The target is p18, from Myxoctovirus: MTCIGIHVTASGMRTATKALRLDASEVQRVANLRWAKGRGLADFTGPVEDYLLKSARLFHTTPRLHGRQVWWFGPSKCGSMALVYVELLSRPLWERHLAELAAAQS

The starting binder is a nanobody of 117 residues: QVQLQESGGGLVEAGGSLRLSCLGSGLTSDLIYMGWFRQAPGKEREFVASIRVDDGVTNYADSVKGRFTISRDNAKNTVYLQMSSLKPEDTAVYYCAGAVFGEFDVWGQGTQVTVSS

The two are predicted to dock like this:
Amino acid sequence: MTCIGIHVTASGMRTATKALRLDASEVQRVANLRWAKGRGLADFTGPVEDYLLKSARLFHTTPRLHGRQVWWFGPSKCGSMALVYVELLSRPLWERHLAELAAAQS
Amino acid sequence: QVQLQESGGGLVEAGGSLRLSCLGSGLTSDLIYMGWFRQAPGKEREFVASIRVDDGVTNYADSVKGRFTISRDNAKNTVYLQMSSLKPEDTAVYYCAGAVFGEFDVWGQGTQVTVSS
């Protein structure tokens, strides 16, 4: 079994299109981009980091973030990564993150 | 509404084998992971194994690697736990669980596995 780029699972496709209203035709390209360029766990602290760590450990997954978008990747059988789930951070978690960034800059 | 029902538990001698089954019903198409947890008396519930529904990728607790195998029959919407080389410390109530993401939040009622020495 051979993968080229991110393997988009059925759940990854469904949640990307539903959560982000992204056209299905774009999900593969965007998943590749988020894996390559998205912000990782090290870029977050506090309650957002806690949420990301819990989910990453529980499901053996790696998050990549773009704004509020959380793209979740797990192992695939072909040795690359698979897009498993896409969500938006809840507004309270996102606003906490923004407040923490503002505090750190002062 | 998703419902999970375990079966296949029982009494088995050390070194023996059992196969647990978990039948899902309701709107199981939203689940991304299914898995097994167990809880021995006086202990916290612990992860045993999981399987990703879309493509069958598995994960195991270190304590069961090489002895337990999780699998799924898509046609029957059923997840299995094949347990081999059973030890007395495997004695527990085994729970089937499901998750969309974030946490496992759909649970069965549990099935008792007792391993005698």
């Amino acid at each position: 079994m051979t993968c080229i780029g991110i393997h988009v699972t059925a759940s990854g496709m469904r949640t990307a299109t539903k959560a982000l209203r992204l056209d299905a035709s774009e999900v593969q390209r965007v998943a590749n981009l988020r894996w390559a360029k998205g912000r990782g766990l090290a870029d977050f602290t506090g309650p957002v980091e806690d949420y990301l760590l819990k989910s990453a450990r529980l499901f053996h997954t790696t998050p990549r973030l773009h704004g509020r978008q959380v793209w979740w990747f797990g192992p695939s059988k072909c040795g690359s990564m698979a897009l498993v789930y896409v969500e938006l951070l809840s507004r309270p978690l996102w606003e906490r993150h923004l407040a923490e960034l503002a505090a750190a800059q002062s | 509404q998703v419902q999970l029902q375990e079966s296949g538990g029982g009494l088995v001698e050390a070194g023996g084998s059992l196969r647990l089954s978990c039948l899902g019903s309701g709107l199981t198409s939203d689940l991304i992971y299914m898995g097994w947890f167990r809880q021995a008396p006086g202990k916290e519930r612990e992860f045993v194994a999981s399987i990703r529904v879309d493509d069958g990728v598995t994960n195991y607790a270190d304590s069961v690697k090489g002895r337990f195998t999780i699998s799924r029959d898509n046609a029957k919407n059923t997840v299995y736990l094949q347990m081999s080389s059973l030890k007395p410390e495997d004695t527990a109530v085994y729970y089937c669980a499901g998750a969309v993401f974030g946490e496992f939040d759909v649970w069965g009622q549990g099935t008792q596995v007792t391993v005698s020495s």

The site on p18 includes helix residues A10, S11, R14, S55, L58 and F59, strand residues W72, P75, V84 and Y85, and loop residues T9, T61 and K77. Numbering is sequential along each chain, not by an antibody scheme. All structures and binding effects here are computed, not measured. Each mutant carries swaps in the nanobody and is compared with the incumbent, the best design so far.

What happens with Y33M and D54F? In CDR1, Y33 rests against target F59 and V84. In CDR2, D54 hydrogen-bonds to target T9 and S11.

Result: The pair is predicted to impair binding severely, and no reliable pose emerges. Losing both an aromatic contact and a hydrogen-bonding side chain may be too much.

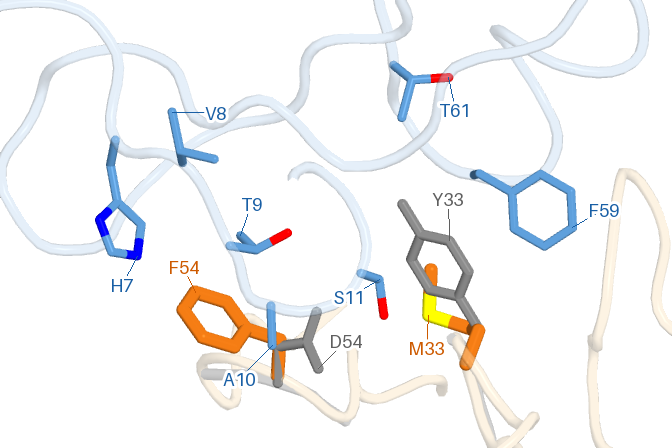
Y33M and D54F overlaid on the earlier pose near target T9, S11 and F59, with old side chains gray, new ones orange and target residues blue. In every panel, a dashed line is a polar contact in that particular model; the discussion ignores those that don't recur across predictions.

How do D30S and G102S fare? D30, in CDR1, forms a salt bridge with target R14, while G102, in CDR3, only grazes target K54, S55, L58 and F59.

Result: The modelled interaction gets much weaker. S102 hydrogen-bonds to target Y51 and meets Y85, but the salt bridge goes, and binder F101 leaves target F59 and T61. The new polar contact apparently cannot repay these losses.

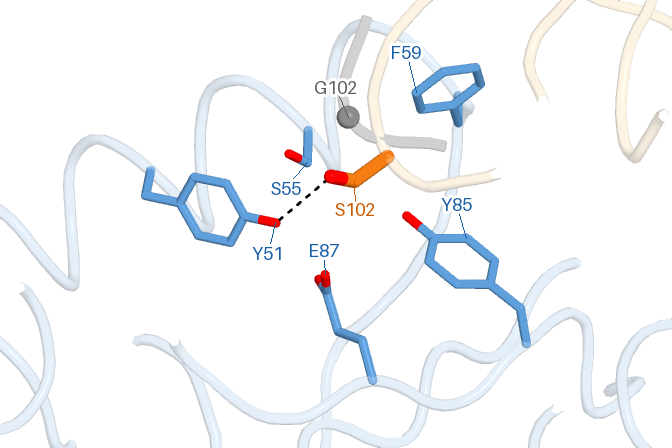
G102S with target Y51, F59 and Y85.

What do R52E and G56A do to CDR2? R52 hydrogen-bonds to the backbone of target P75 and lies against V84. G56 hardly reaches target K77.

Result: They are predicted to diminish binding sharply, leaving no dependable pose. Glutamate cannot donate arginine's hydrogen bond, which may be the trouble.

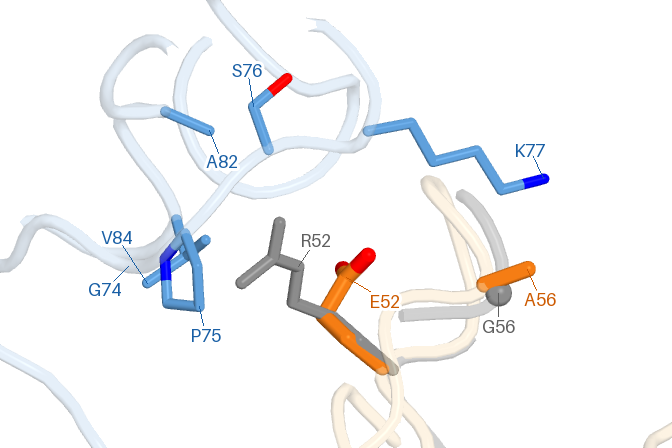
R52E and G56A with target P75, K77 and V84.

What about I32L with Y33E? In CDR1, I32 touches target S11 and Y85, and Y33 touches F59 and V84.

Result: Predicted binding falls steeply, and the model cannot place the nanobody with confidence. A charge probably suits this hydrophobic patch poorly, though the leucine may contribute.

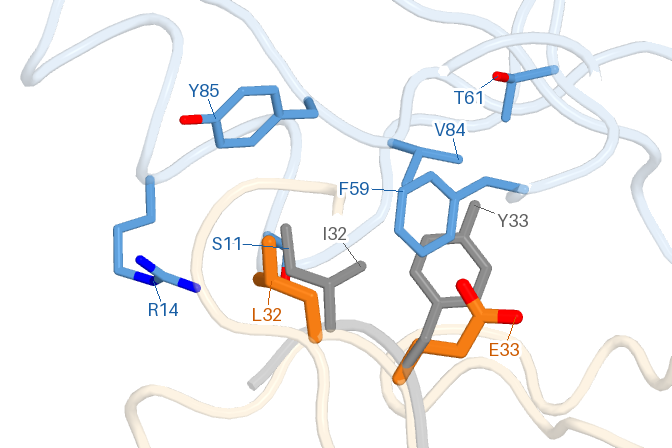
I32L and Y33E overlaid on the earlier pose near target S11, F59, V84 and Y85.

What comes of R52K and F101Y? R52 contacts target P75 and V84. F101, in CDR3, nestles among target S55, F59, T61, W72 and Y85.

Result: Conservative as they are, the swaps are predicted to impair binding greatly, with no trustworthy pose. Lysine may not reproduce arginine's geometry, or the tyrosine hydroxyl may fit badly in a largely aromatic pocket.

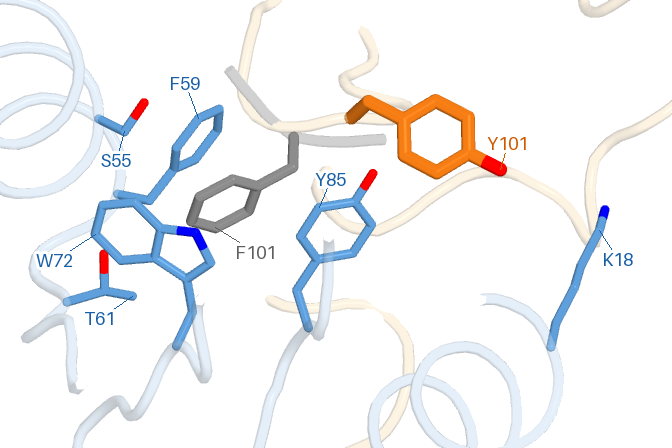
F101Y overlaid on the earlier pose near target F59, W72 and Y85.

How does the mutant with D55N and F104L compare? Binder D55, in CDR2, bonds through its backbone to target K77. F104, in CDR3, covers target L58 and F59.

Result: The modelled interaction gets far weaker and has no settled pose. Leucine may cover the helix less well than a ring, and asparagine removes a negative charge near a lysine.

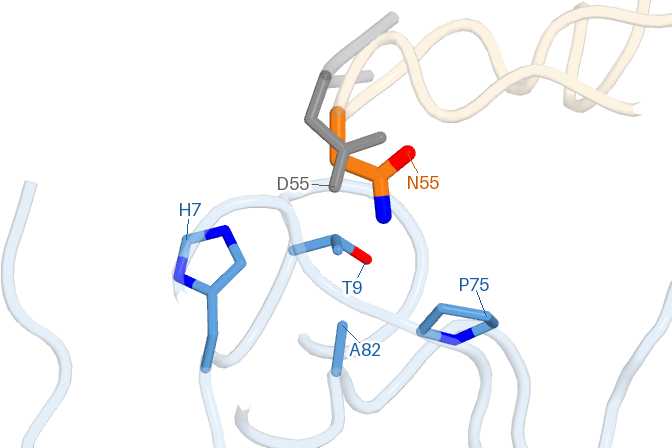
D55N overlaid on the earlier pose near target T9, P75 and A82.

What follows from V100R and G102M in CDR3? V100 leans on target Y85, and G102 skims the helix around target S55.

Result: The pair is predicted to boost binding, and this mutant becomes the incumbent. M102 packs against target F59, T61, W72 and Y85, and its backbone hydrogen-bonds to S55. Binder F101 gives up F59, T61 and W72, while R100 scarcely meets Y85. Flexible, hydrophobic methionine seems to take over the pocket, although neither swap is tested alone.

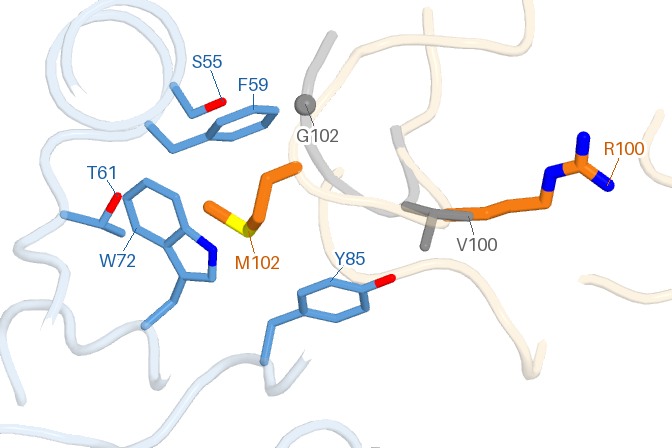
V100R and G102M with target S55, F59, T61, W72 and Y85.

Where do R52N and F104L lead? R52 reaches target P75 and V84, and F104 sits on L58 and F59.

Result: Binding is predicted to diminish drastically, and no convincing pose is found. Both side chains shrink, so either could fall short of its partners.

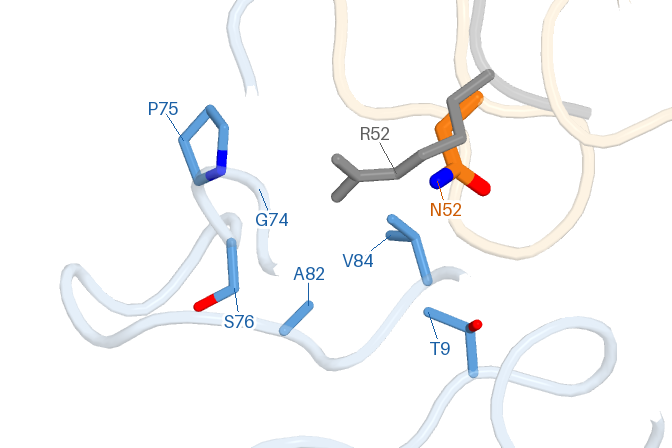
R52N with target P75 and V84.

What if R52L is paired with M102I? R52 bonds to the backbone of target P75, and M102 fills the pocket lined by F59, T61, W72 and Y85.

Result: The modelled interaction weakens greatly. L52 keeps target V84 but loses the P75 bond. I102 touches target S55, W72 and Y85 but misses F59 and T61, perhaps because a shorter, branched chain cannot span the pocket.

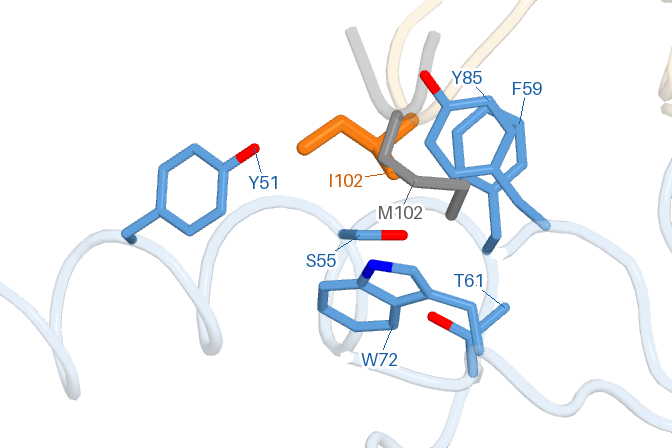
M102I with target S55, F59, T61, W72 and Y85.

What is the effect of Y33F and F104Y? Y33 lies on target F59 and V84, and F104 on L58 and F59.

Result: Together they are predicted to improve binding, and both pass into the new incumbent. The rings keep the same partners, so the contacts do not explain the gain. Position 33 may simply suit a less polar ring.

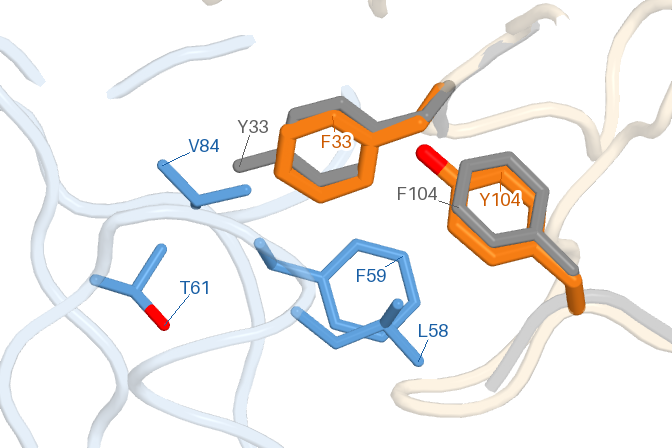
Y33F and F104Y with target L58, F59 and V84.

How do R52H and R100P perform? R52 holds target P75 and V84, whereas R100 merely brushes Y85.

Result: This mutant is predicted to impair binding. H52 touches target T9 and V84 and hydrogen-bonds to S11, but the P75 bond is gone and binder D54 loses target T9. P100 stays marginal. Histidine may disturb its neighbour's bonding, though proline could also strain CDR3.

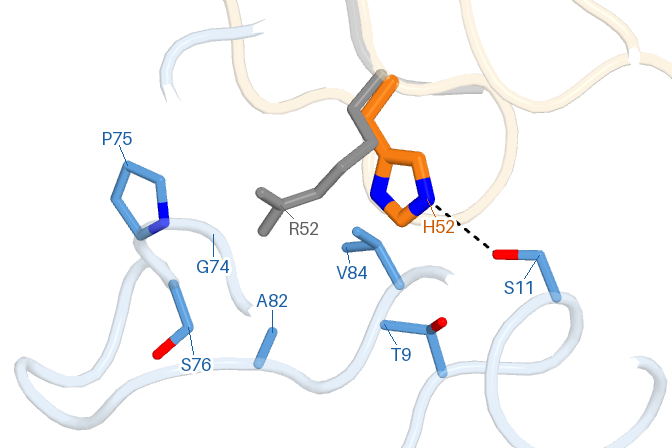
R52H with target T9, S11, P75 and V84.

What do G56T and F101Y bring? G56 is at the fringe of target K77, and F101 now rests only on Y85.

Result: Predicted binding is essentially unchanged, so the incumbent stays. T56 gains a hydrogen bond to target K77, while Y101 only grazes F59 and Y85. With M102 in the pocket, position 101 probably matters little.

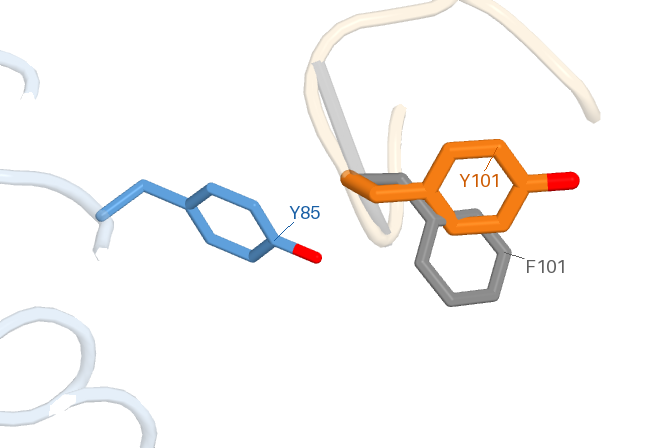
F101Y with target Y85.

What happens when F33L joins M102L? F33 contacts target F59 and V84, and M102 contacts S55, F59, T61, W72 and Y85.

Result: The two leucines are predicted to diminish binding heavily. L33 loses target V84, and L102 loses T61 and the backbone bond to S55. Hydrophobicity alone seems insufficient, and reach and shape probably count too.

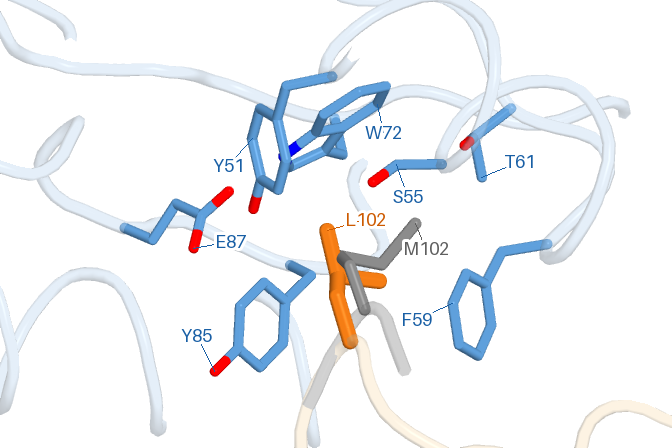
M102L with target S55, F59, T61, W72 and Y85.

How about D54Q and G56F? D54 hydrogen-bonds to target T9 and S11, and G56 makes little contact with K77.

Result: The modelled interaction gets weaker. Q54 bonds to the backbone of target A10 and S11 but loses T9, F56 adds almost no contact, and binder M102 loses its bond to target S55. Glutamine may be too long to reproduce aspartate's bonds.

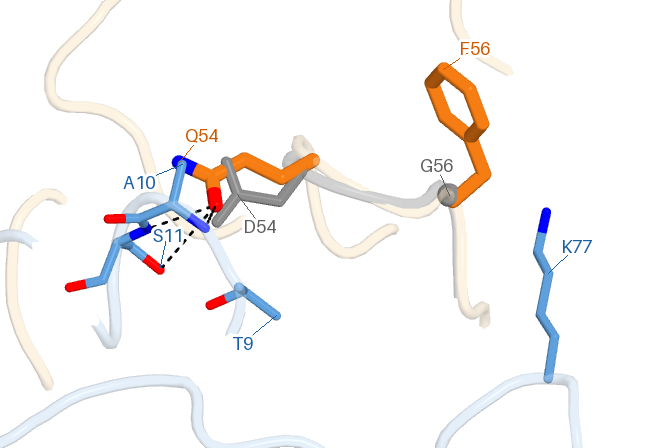
D54Q and G56F with target T9, A10, S11 and K77.

What do D30R and Y104F change? The backbone of D30 bonds to target R14, and Y104 covers L58 and F59.

Result: Binding is predicted to hold about level, and the incumbent remains. R30 lies against target R14 despite the like charges of R14 and K18, and F104 keeps both partners. Unless the effects cancel, neither the acid at 30 nor the hydroxyl at 104 appears essential.

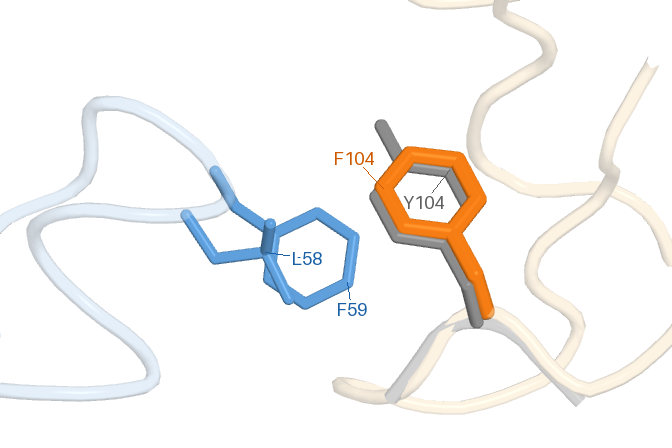
Y104F with target L58 and F59.

And D54S with Y104F? D54 bonds to target T9 and S11, while Y104 lies over L58 and F59.

Result: These swaps are predicted to impair binding. S54 hardly reaches target T9 and A10, and binder M102 loses its bond to target S55. F104 keeps its contacts and was tolerated in the previous mutant, so the short serine is the likelier cause.

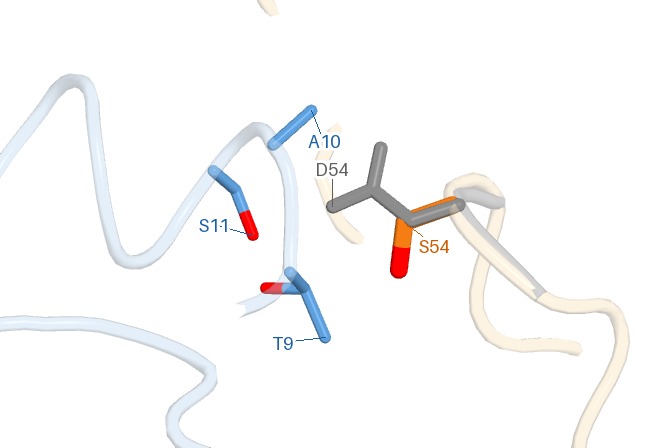
D54S with target T9, A10 and S11.

What becomes of CDR3 with F101G and E103R? F101 touches target Y85, and E103 just brushes F59.

Result: The modelled interaction gets stronger, and both swaps are carried forward. Neither new residue makes much contact, but binder M102 now packs against target S55 and leaves T61. Glycine might let the loop settle differently, though the contacts offer no clear explanation.

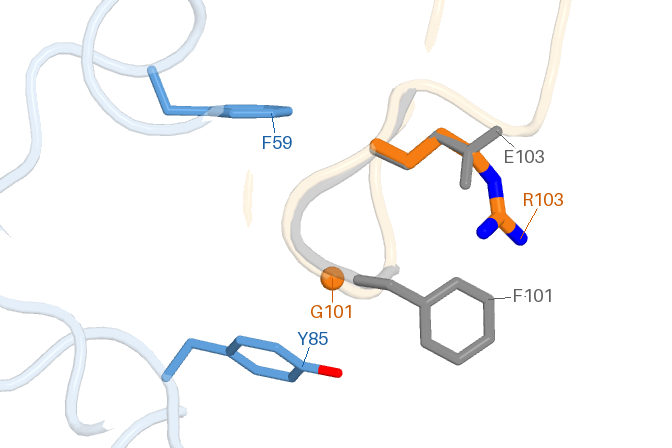
F101G and E103R with target F59 and Y85.

How do R52E and A99I turn out? R52 engages target P75 and V84, and A99, in CDR3, tucks against F59.

Result: They are predicted to diminish binding profoundly, with no credible pose. Glutamate again removes the hydrogen-bond donor, and isoleucine may crowd target F59.

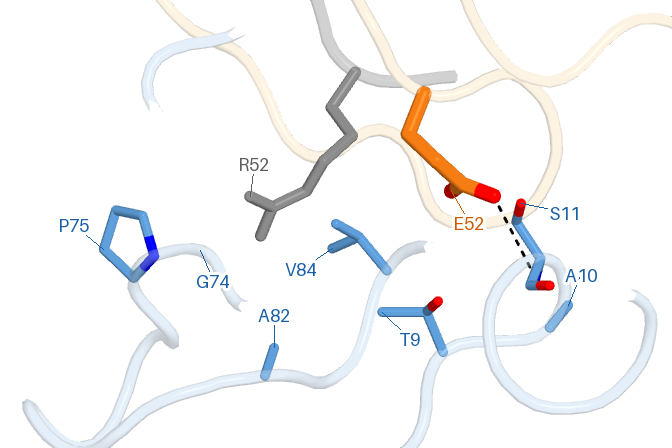
R52E with target P75 and V84.

What results from R52L and D54Y? R52 bonds to the backbone of target P75, and D54 to T9 and S11.

Result: The modelled interaction becomes much weaker. L52 retains only target V84, and Y54 scarcely touches S11. Both residues lose their hydrogen bonds, which probably loosens the hold of CDR2.

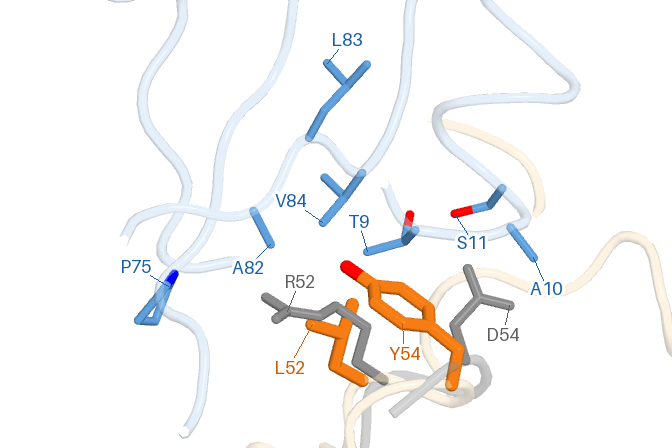
R52L and D54Y with target T9, S11, P75 and V84.

The best design overall carries Y33F, V100R, F101G, G102M, E103R and F104Y. It has a confidently modelled interface and is predicted to bind far better than the start.

Its sequence is: QVQLQESGGGLVEAGGSLRLSCLGSGLTSDLIFMGWFRQAPGKEREFVASIRVDDGVTNYADSVKGRFTISRDNAKNTVYLQMSSLKPEDTAVYYCAGARGMRYDVWGQGTQVTVSS

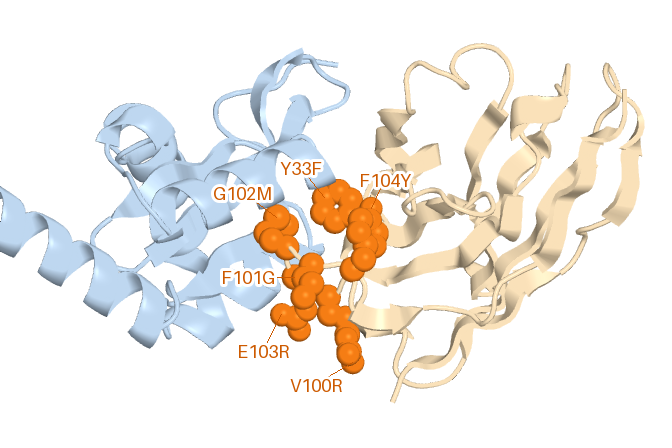
The final complex, with the target pale blue, the binder pale orange and side chains that differ from the start as orange spheres.

So what does p18 want from a binder? The predictions favor hydrophobic cover around target F59. That means methionine at binder position 102, reaching target S55, F59, W72 and Y85, phenylalanine at 33 against F59 and V84, and either aromatic ring tried at 104 over L58 and F59. Binder I32 and A99 add packing beside them.

In CDR2, the predictions favor R52, bonded to the backbone of target P75, and D54, bonded to T9 and S11. Every mutant that replaces either is predicted to bind less well, although each also carries a second swap. With M102 in place, binder positions 30, 56 and 101 appear more tolerant, and the favored arginines at 100 and 103 make little direct contact.

The predictions argue against replacing R52 or D54, against giving up the ring at 33 or 104, and against leucine or isoleucine in place of M102.